# Fitting a minibinder to an SseB domain protein

The binder covers a patch of strands and adjoining loops on the SseB protein N-terminal domain-containing protein from Longimycelium tulufanense. The strands offer aromatic and aliphatic side chains, while the loops bring arginines, histidines and prolines. The binder is a helical minibinder of 94 residues.

Target sequence: MAAAAFARSRRSRTVEQFRRRAVLVIVSTDQRPLIYTARRRRWVIAYSTARLVHGTHRVAAMTGAVLLRRIPPTVGIVLDPGWPHQTILHRGRKPRRAAQPAPVRWAA

Starting binder sequence: MNKKPILRLLNKYSREARKEFKNDKEFLKFFERQKKKFVKIIRKSKKVTEKSVRAFESSLFRGARSLKSGLFPSLIIFLILFVAEIKKFLSRPD

A model of the two together, with the target as the first chain:
């Protein structure tokens, strides 16, 4: 019981730290975050600095707080994928009845 | 240590990889090779250490980036989730 509560507390601190960070988010030409599917979940990708952006993807700068407001709560965040410090940001508890996610109009 | 839960995790991810990446035979072959490598590490070691998992992680992502499709975000995310499951499981004391 104590270990589970501790684990949830640590995740909350990680998300709070992320909210304050400026990140580069992979976006479509319409500047909307691209959504990727893996393990039957939806994800967005963010980078902590421009040097870490792999490939030719278009990115947009925003804070973690702005990103979290722009994506449905069921969409997770992968920070710096492919680099040794890569991190999965688990969002908090899913809403009991989540608002319907915005239609996916983002290019993959 | 009890190896059954780790082996079930590996088999679960093999099944999911075959579903999600059914048209990417190079990746599926690569993932099975990595699975076998990790099974060997588990069977050879009396204890699976954080150091051995980190070494496996480093080798895994280095190999993935050399694949033709290794730049695809869905593939990288899949591997990140795989490693994250291994790390959470193996960080428990017992």
């Amino acid at each position: 019981m104590a270990a589970a509560a501790f684990a949830r507390s640590r995740r909350s601190r990680t998300v709070e730290q992320f909210r304050r960070r400026a990140v580069l988010v992979i976006v479509s030409t319409d500047q909307r975050p691209l959504i990727y599917t893996a393990r039957r979940r939806r994800w967005v990708i963010a980078y902590s600095t421009a040097r870490l952006v792999h490939g030719t993807h278009r990115v947009a700068a925003m804070t973690g707080a702005v990103l979290l407001r722009r994506i449905p709560p069921t969409v997770g965040i992968v920070l710096d994928p492919g680099w040794p410090h890569q991190t999965i940001l688990h969002r908090g508890r899913k809403p009991r009845r989540a608002a319907q996610p915005a239609p996916v109009r983002w290019a993959a | 240590m009890n190896k059954k839960p780790i082996l079930r995790l590996l088999n679960k991810y093999s099944r999911e990889a075959r579903k999600e990446f059914k048209n990417d035979k190079e990746f599926l072959k690569f993932f099975e090779r990595q699975k076998k490598k990790f099974v060997k590490i588990i069977r050879k070691s009396k204890k699976v250490t954080e150091k051995s998992v980190r070494a496996f992680e480093s080798s895994l992502f280095r190999g993935a980036r050399s694949l033709k499709s290794g730049l695809f975000p869905s593939l990288i995310i899949f591997l990140i989730l795989f490693v994250a499951e291994i790390k959470k499981f193996l960080s428990r004391p017992d």

Every structure here, like every gain, loss or tie, is a computational estimate rather than a measurement. Each design edits the working design, meaning the best binder so far.

## Around the target's arginine loop

Q: What do E16L and F72T mean for target engagement?

A: Predicted engagement is weaker. Binder E16, in helix 1, starts out against target R39, while F72, in a binder loop, has no lasting contact. The variant cannot be placed reliably. Losing an acid beside an arginine may hurt, but the edits cannot be separated.

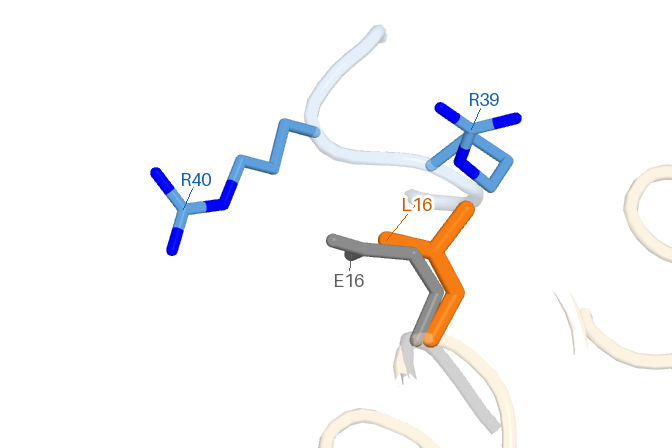
E16L laid onto the earlier pose, with the old side chain gray, the new one orange, and target R39 and R40 blue. Only one of the repeated predictions is pictured each time, with dashes for its possible hydrogen bonds; the text goes by what most predictions agree on, which may be fewer bonds.

Q: Which binds more tightly, the design with E16V and L81Q or the working design?

A: The working design is predicted to. Binder L81, in helix 4, nestles among target A38, R39, W43 and I88. No dependable pose emerges, but polar glutamine plausibly suits this largely greasy site poorly, and the acid at position 16 disappears too.

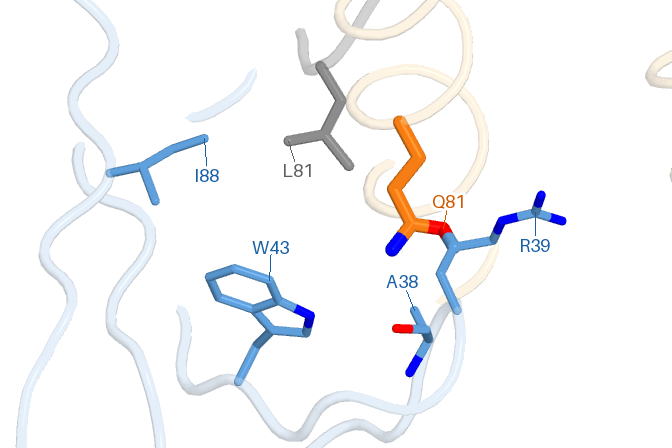
L81Q with target A38, R39, W43 and I88.

Q: How does R65M affect the bound state?

A: Its computed stability is about the same, so R65 stays. This helix 3 arginine grazes target G82, whereas methionine leans on target H54, apparently an even trade.

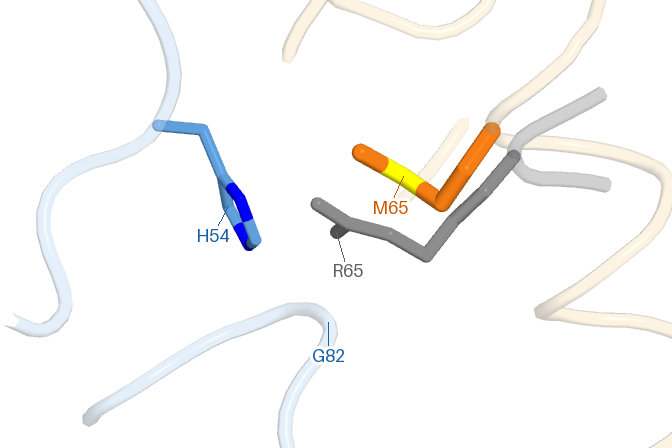
R65M with target H54 and G82.

Q: What consequence would you predict for Y13F?

A: Much stronger engagement is predicted, and the edit joins the working design. In helix 1, tyrosine lies against target R39 and hydrogen bonds to it; phenylalanine keeps only the packing. Meanwhile, binder E16 goes from touching R39 to forming a salt bridge with it. Removing the hydroxyl may free the arginine to pair with the acid.

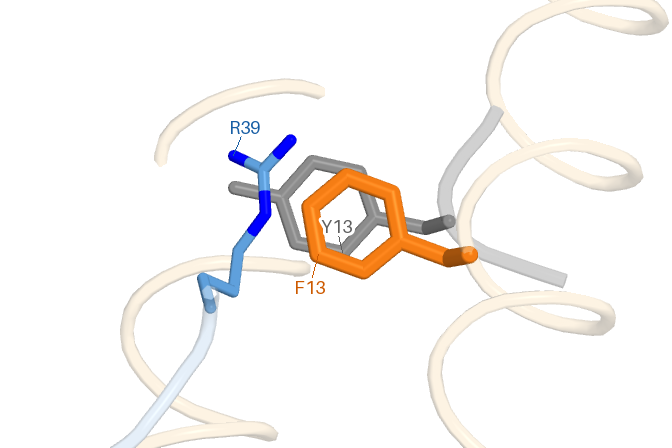
Y13F with target R39.

Q: Does the design with E16D and E20I bind more or less tightly than the working design?

A: Far less tightly, by prediction, and its placement is uncertain. Binder E20, also in helix 1, rests on target A38 and hydrogen bonds to the R39 backbone. An isoleucine side chain cannot make that bond, and the shorter D16 may struggle to keep the salt bridge.

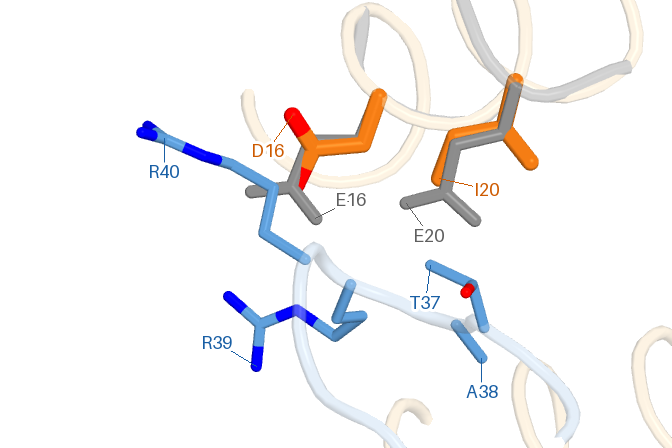
E20I and E16D laid onto the earlier pose, with target T37, A38, R39 and R40.

## The strands and their edges

Q: How would you characterise the impact of L81V and E85I on the bound state?

A: The modelled complex is greatly destabilised, with no clear pose. In helix 4, L81 sits against target W43 and I88, and E85 just reaches target R39. Valine may underfill the leucine's site, while isoleucine removes a charge near the arginine.

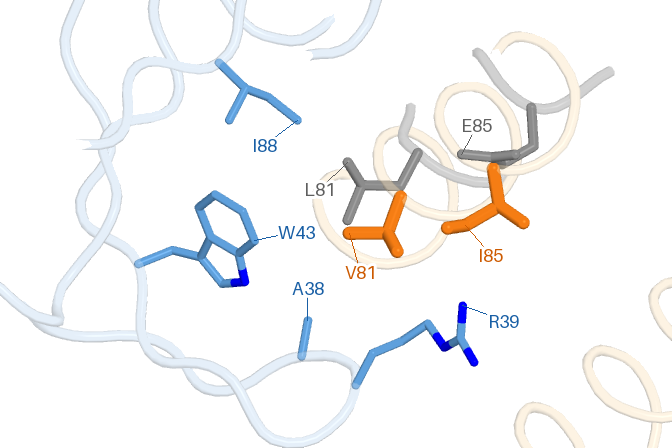
L81V and E85I with target A38, R39, W43 and I88.

Q: Which holds the target more tightly, the working design or one carrying E20M and I76V?

A: The working design, by a wide predicted margin. Methionine gives up the carboxylate that bonds to the target's R39 backbone, and valine shortens a helix 4 side chain resting on target P81. Without a trustworthy pose, either could be responsible.

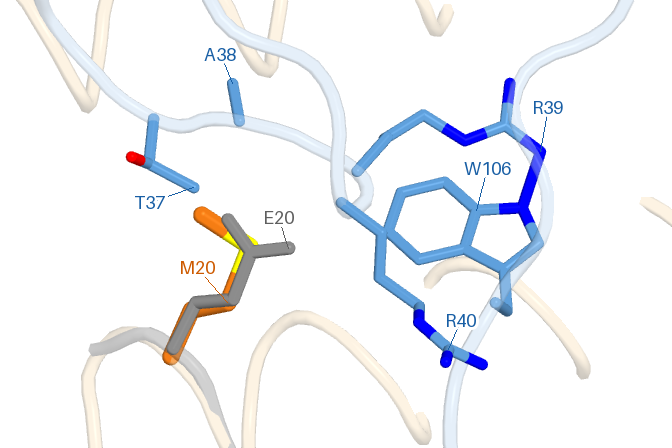
E20M with target T37, A38, R39 and R40.

Q: What happens to engagement with K12L and S74L?

A: It is predicted to weaken. K12L removes a positive charge from helix 1 near target R39. S74L, in helix 4, swaps a hydrogen bond to the target's T37 backbone for packing on Y36. New contacts form with target G82 and W83, but binder E20 loses its hold on A38 and R39, and binder I77 leaves target V78. Those losses may outweigh the gains.

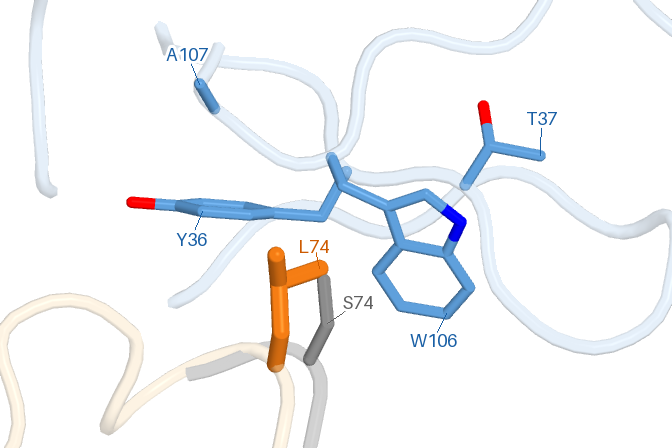
S74L with target Y36, T37, W106 and A107.

Q: How does the design with E57M and S74A compare with the working design?

A: Its expected binding is far weaker, and its pose is unresolved. Binder E57, in helix 3, only brushes target Q86, while alanine lacks the hydroxyl that bonds to target T37. Neither edit is tested alone.

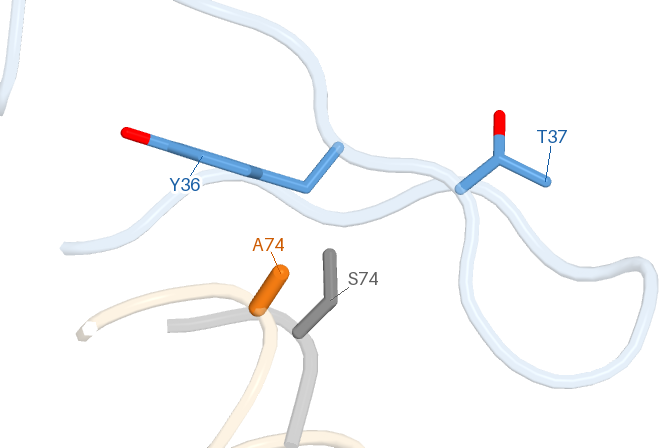
S74A with target Y36 and T37.

Q: What do E57T and I80F do to the bound state?

A: They sharply destabilise it in the model, leaving no convincing pose. Binder I80, in helix 4, fits among target P81, Q86 and I88, where a rigid ring may be too bulky. Altering E57 near Q86 could also contribute.

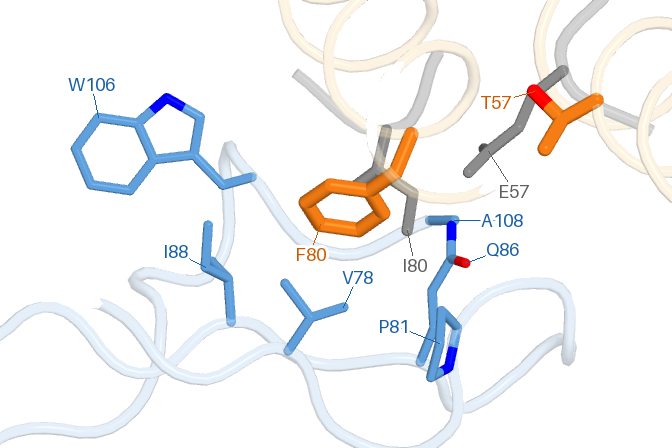
I80F and E57T with target V78, P81, Q86 and I88.

## The binder's side chains facing R39

Q: What would you expect of F13S for target engagement?

A: Much weaker engagement is predicted. Serine hydrogen bonds to target R39 but gives up the ring's packing. Binder L71 gains contact with target H54, while binder S74 loses its bond to T37. Both serine and tyrosine trail phenylalanine, suggesting that a nonpolar face serves better here than a hydrogen bond.

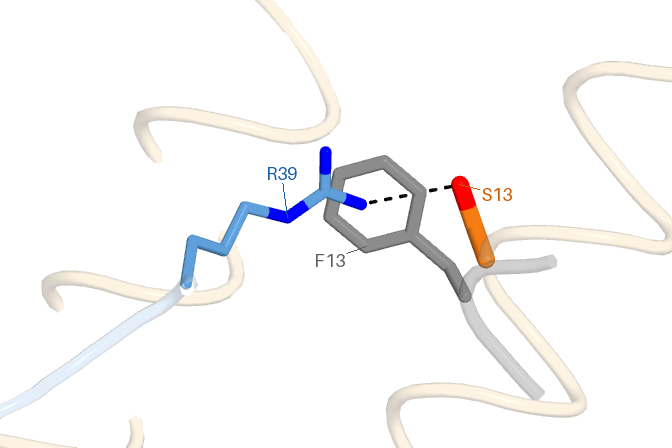
F13S with target R39.

Q: Which binds more tightly, the design with F72V and E85D or the working design?

A: The prediction favors the working design. Binder position 72 still has no lasting contact, D85 gains a salt bridge with target R39, and binder L71 meets target H54. These contacts do not explain the decline.

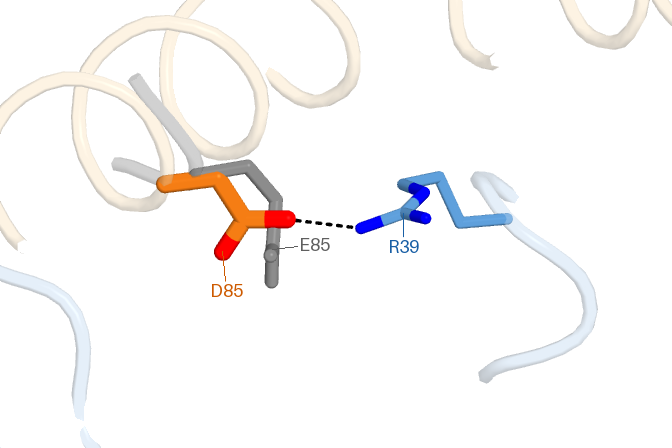
E85D with target R39.

Q: How does the bound state respond to K12Y?

A: It is predicted to be far less stable. Removing the lysine should ease repulsion from target R39, yet the variant finds no reliable pose. Crowding by the ring is only a guess.

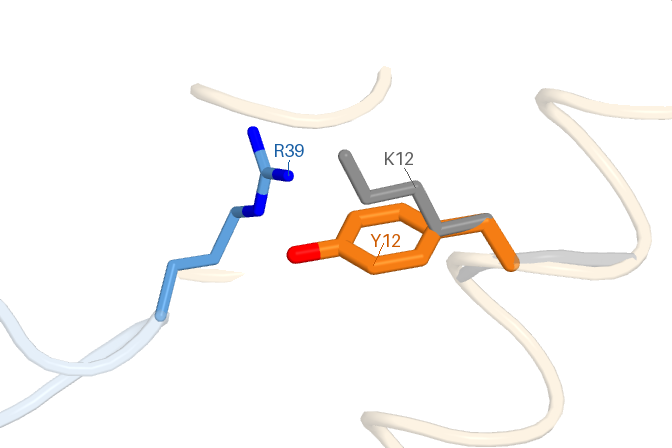
K12Y laid onto the earlier pose, with target R39.

## Along the binder's fourth helix

Q: What follows for engagement from K40E and A84E?

A: Predicted engagement is stronger, and both edits are carried forward. Binder A84 has no steady partner, but glutamate reaches target H90, packing against it and forming a hydrogen bond. Binder position 40, in helix 2, makes no lasting contact either way. The histidine contact is a plausible reason, though the gain belongs to the pair.

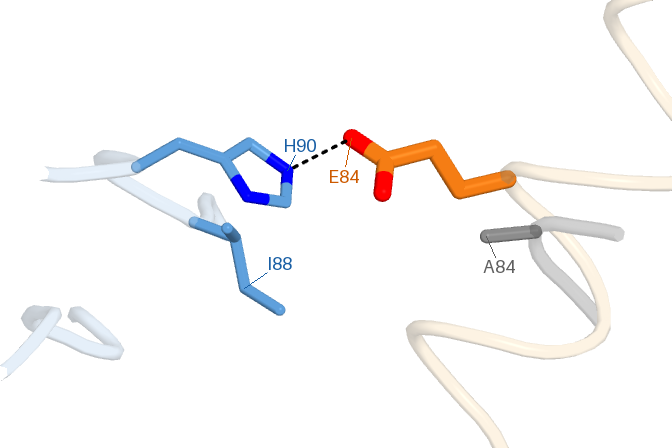
A84E with target I88 and H90.

Q: Is the working design or one with E16L and S74W the tighter binder?

A: The working design is predicted to be much tighter. Binder L16 touches target R39 without a salt bridge, and W74 trades serine's backbone bond for packing on target Y36 and T37. The pose shifts: binder R65 reaches target G82 and W83, and binder E84 pairs with target R41, but binder E20, I77 and F78 lose contacts at A38 and R39. Loosening that region may be the cost.

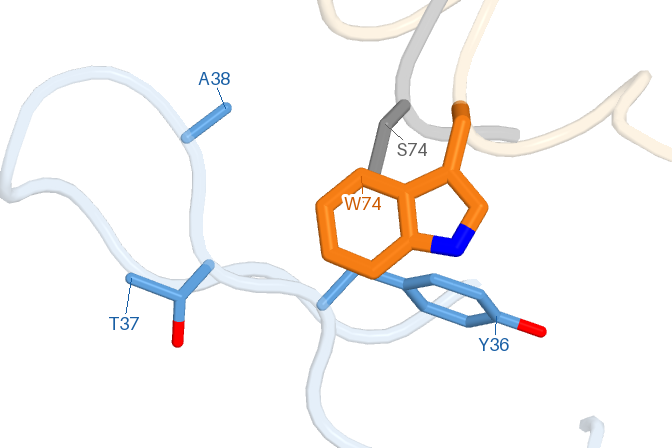
S74W with target Y36, T37 and A38.

Q: How would you characterise the bound state after F13Y and S74D?

A: It is strongly destabilised in the model. Tyrosine again hydrogen bonds to target R39, and binder E16 loses its salt bridge, mirroring Y13F. Binder D74 lies on target Y36 instead of bonding to T37, which may add to the penalty, although binder L81 gains contact with target A38.

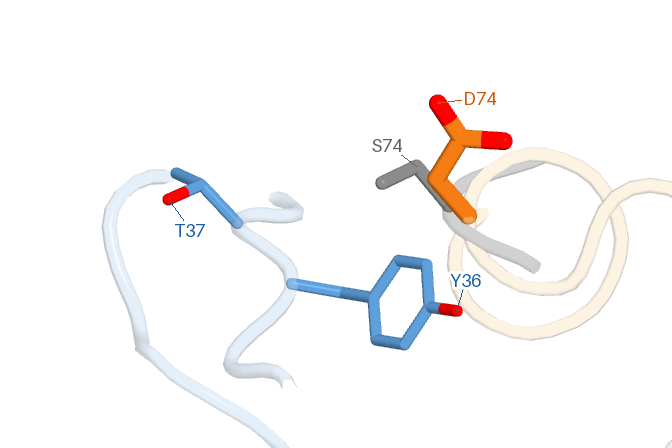
S74D with target Y36 and T37.

Q: What do you predict for engagement with I76W and I80A?

A: Computed engagement is stronger, and both edits enter the working design. Tryptophan extends position 76 from target P81 to H54 and G82. Alanine keeps P81, gives up packing on target Q86 and I88, and bonds to Q86 through its backbone. Binder F61, R65 and L71 gain contacts with target G82, W83 and H57 respectively, while S74 loses its bond to T37. Pairing a larger side chain with a smaller one a turn away may seat the helix better.

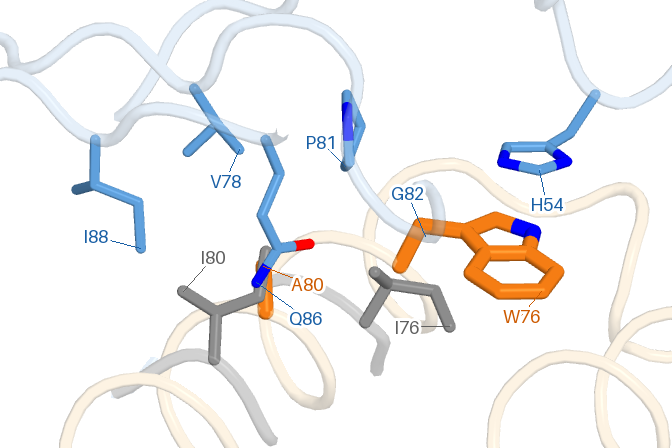
I80A and I76W with target H54, P81, G82, Q86 and I88.

Q: Which binds more tightly, the K87L design or the working design?

A: Neither; they look equivalent in the prediction, so K87 stays. The lysine only skims target P84, and leucine finds no steady partner, so little seems at stake here.

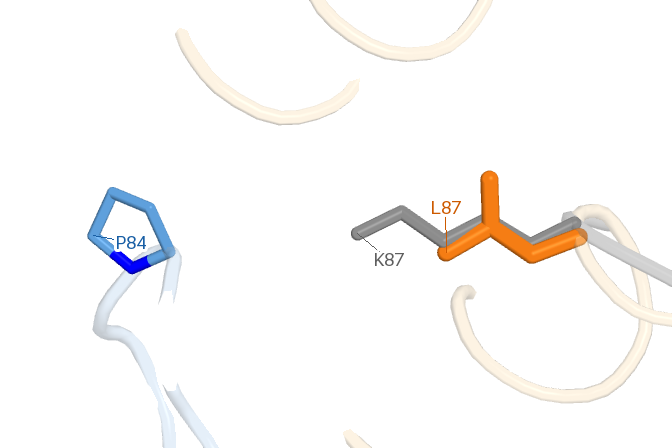
K87L with target P84.

## The interface as a whole

The best design carries Y13F, K40E, I76W, I80A and A84E. It is predicted to bind far better than the starting design, with a confidently modelled interface.

Final binder sequence: MNKKPILRLLNKFSREARKEFKNDKEFLKFFERQKKKFVEIIRKSKKVTEKSVRAFESSLFRGARSLKSGLFPSLWIFLALFVEEIKKFLSRPD

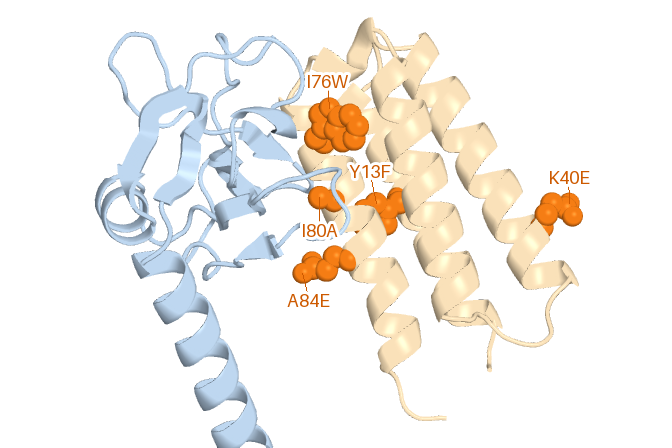
The final complex, with the target pale blue, the binder pale orange and the side chains that differ from the start as orange spheres.

The predictions favor a hydrophobic helix 4, with binder P73, I77 and L81 covering the target's strands around Y36, W43, I45 and I88. Beside them, they favor a large aromatic at 76 paired with a small residue at 80, and probably a glutamate at 84 that reaches target H90. Around target R39, they favor phenylalanine at binder position 13 and retaining the glutamates at 16 and 20.

They argue against a hydroxyl at binder position 13 or tyrosine at 12. On the weaker evidence of paired edits, they also discourage a polar or smaller residue at 81, a ring at 80, and replacing S74, even though its hydrogen bond is absent from the best design. An added contact is no guarantee of a predicted gain, especially when it comes with losses around target A38 and R39.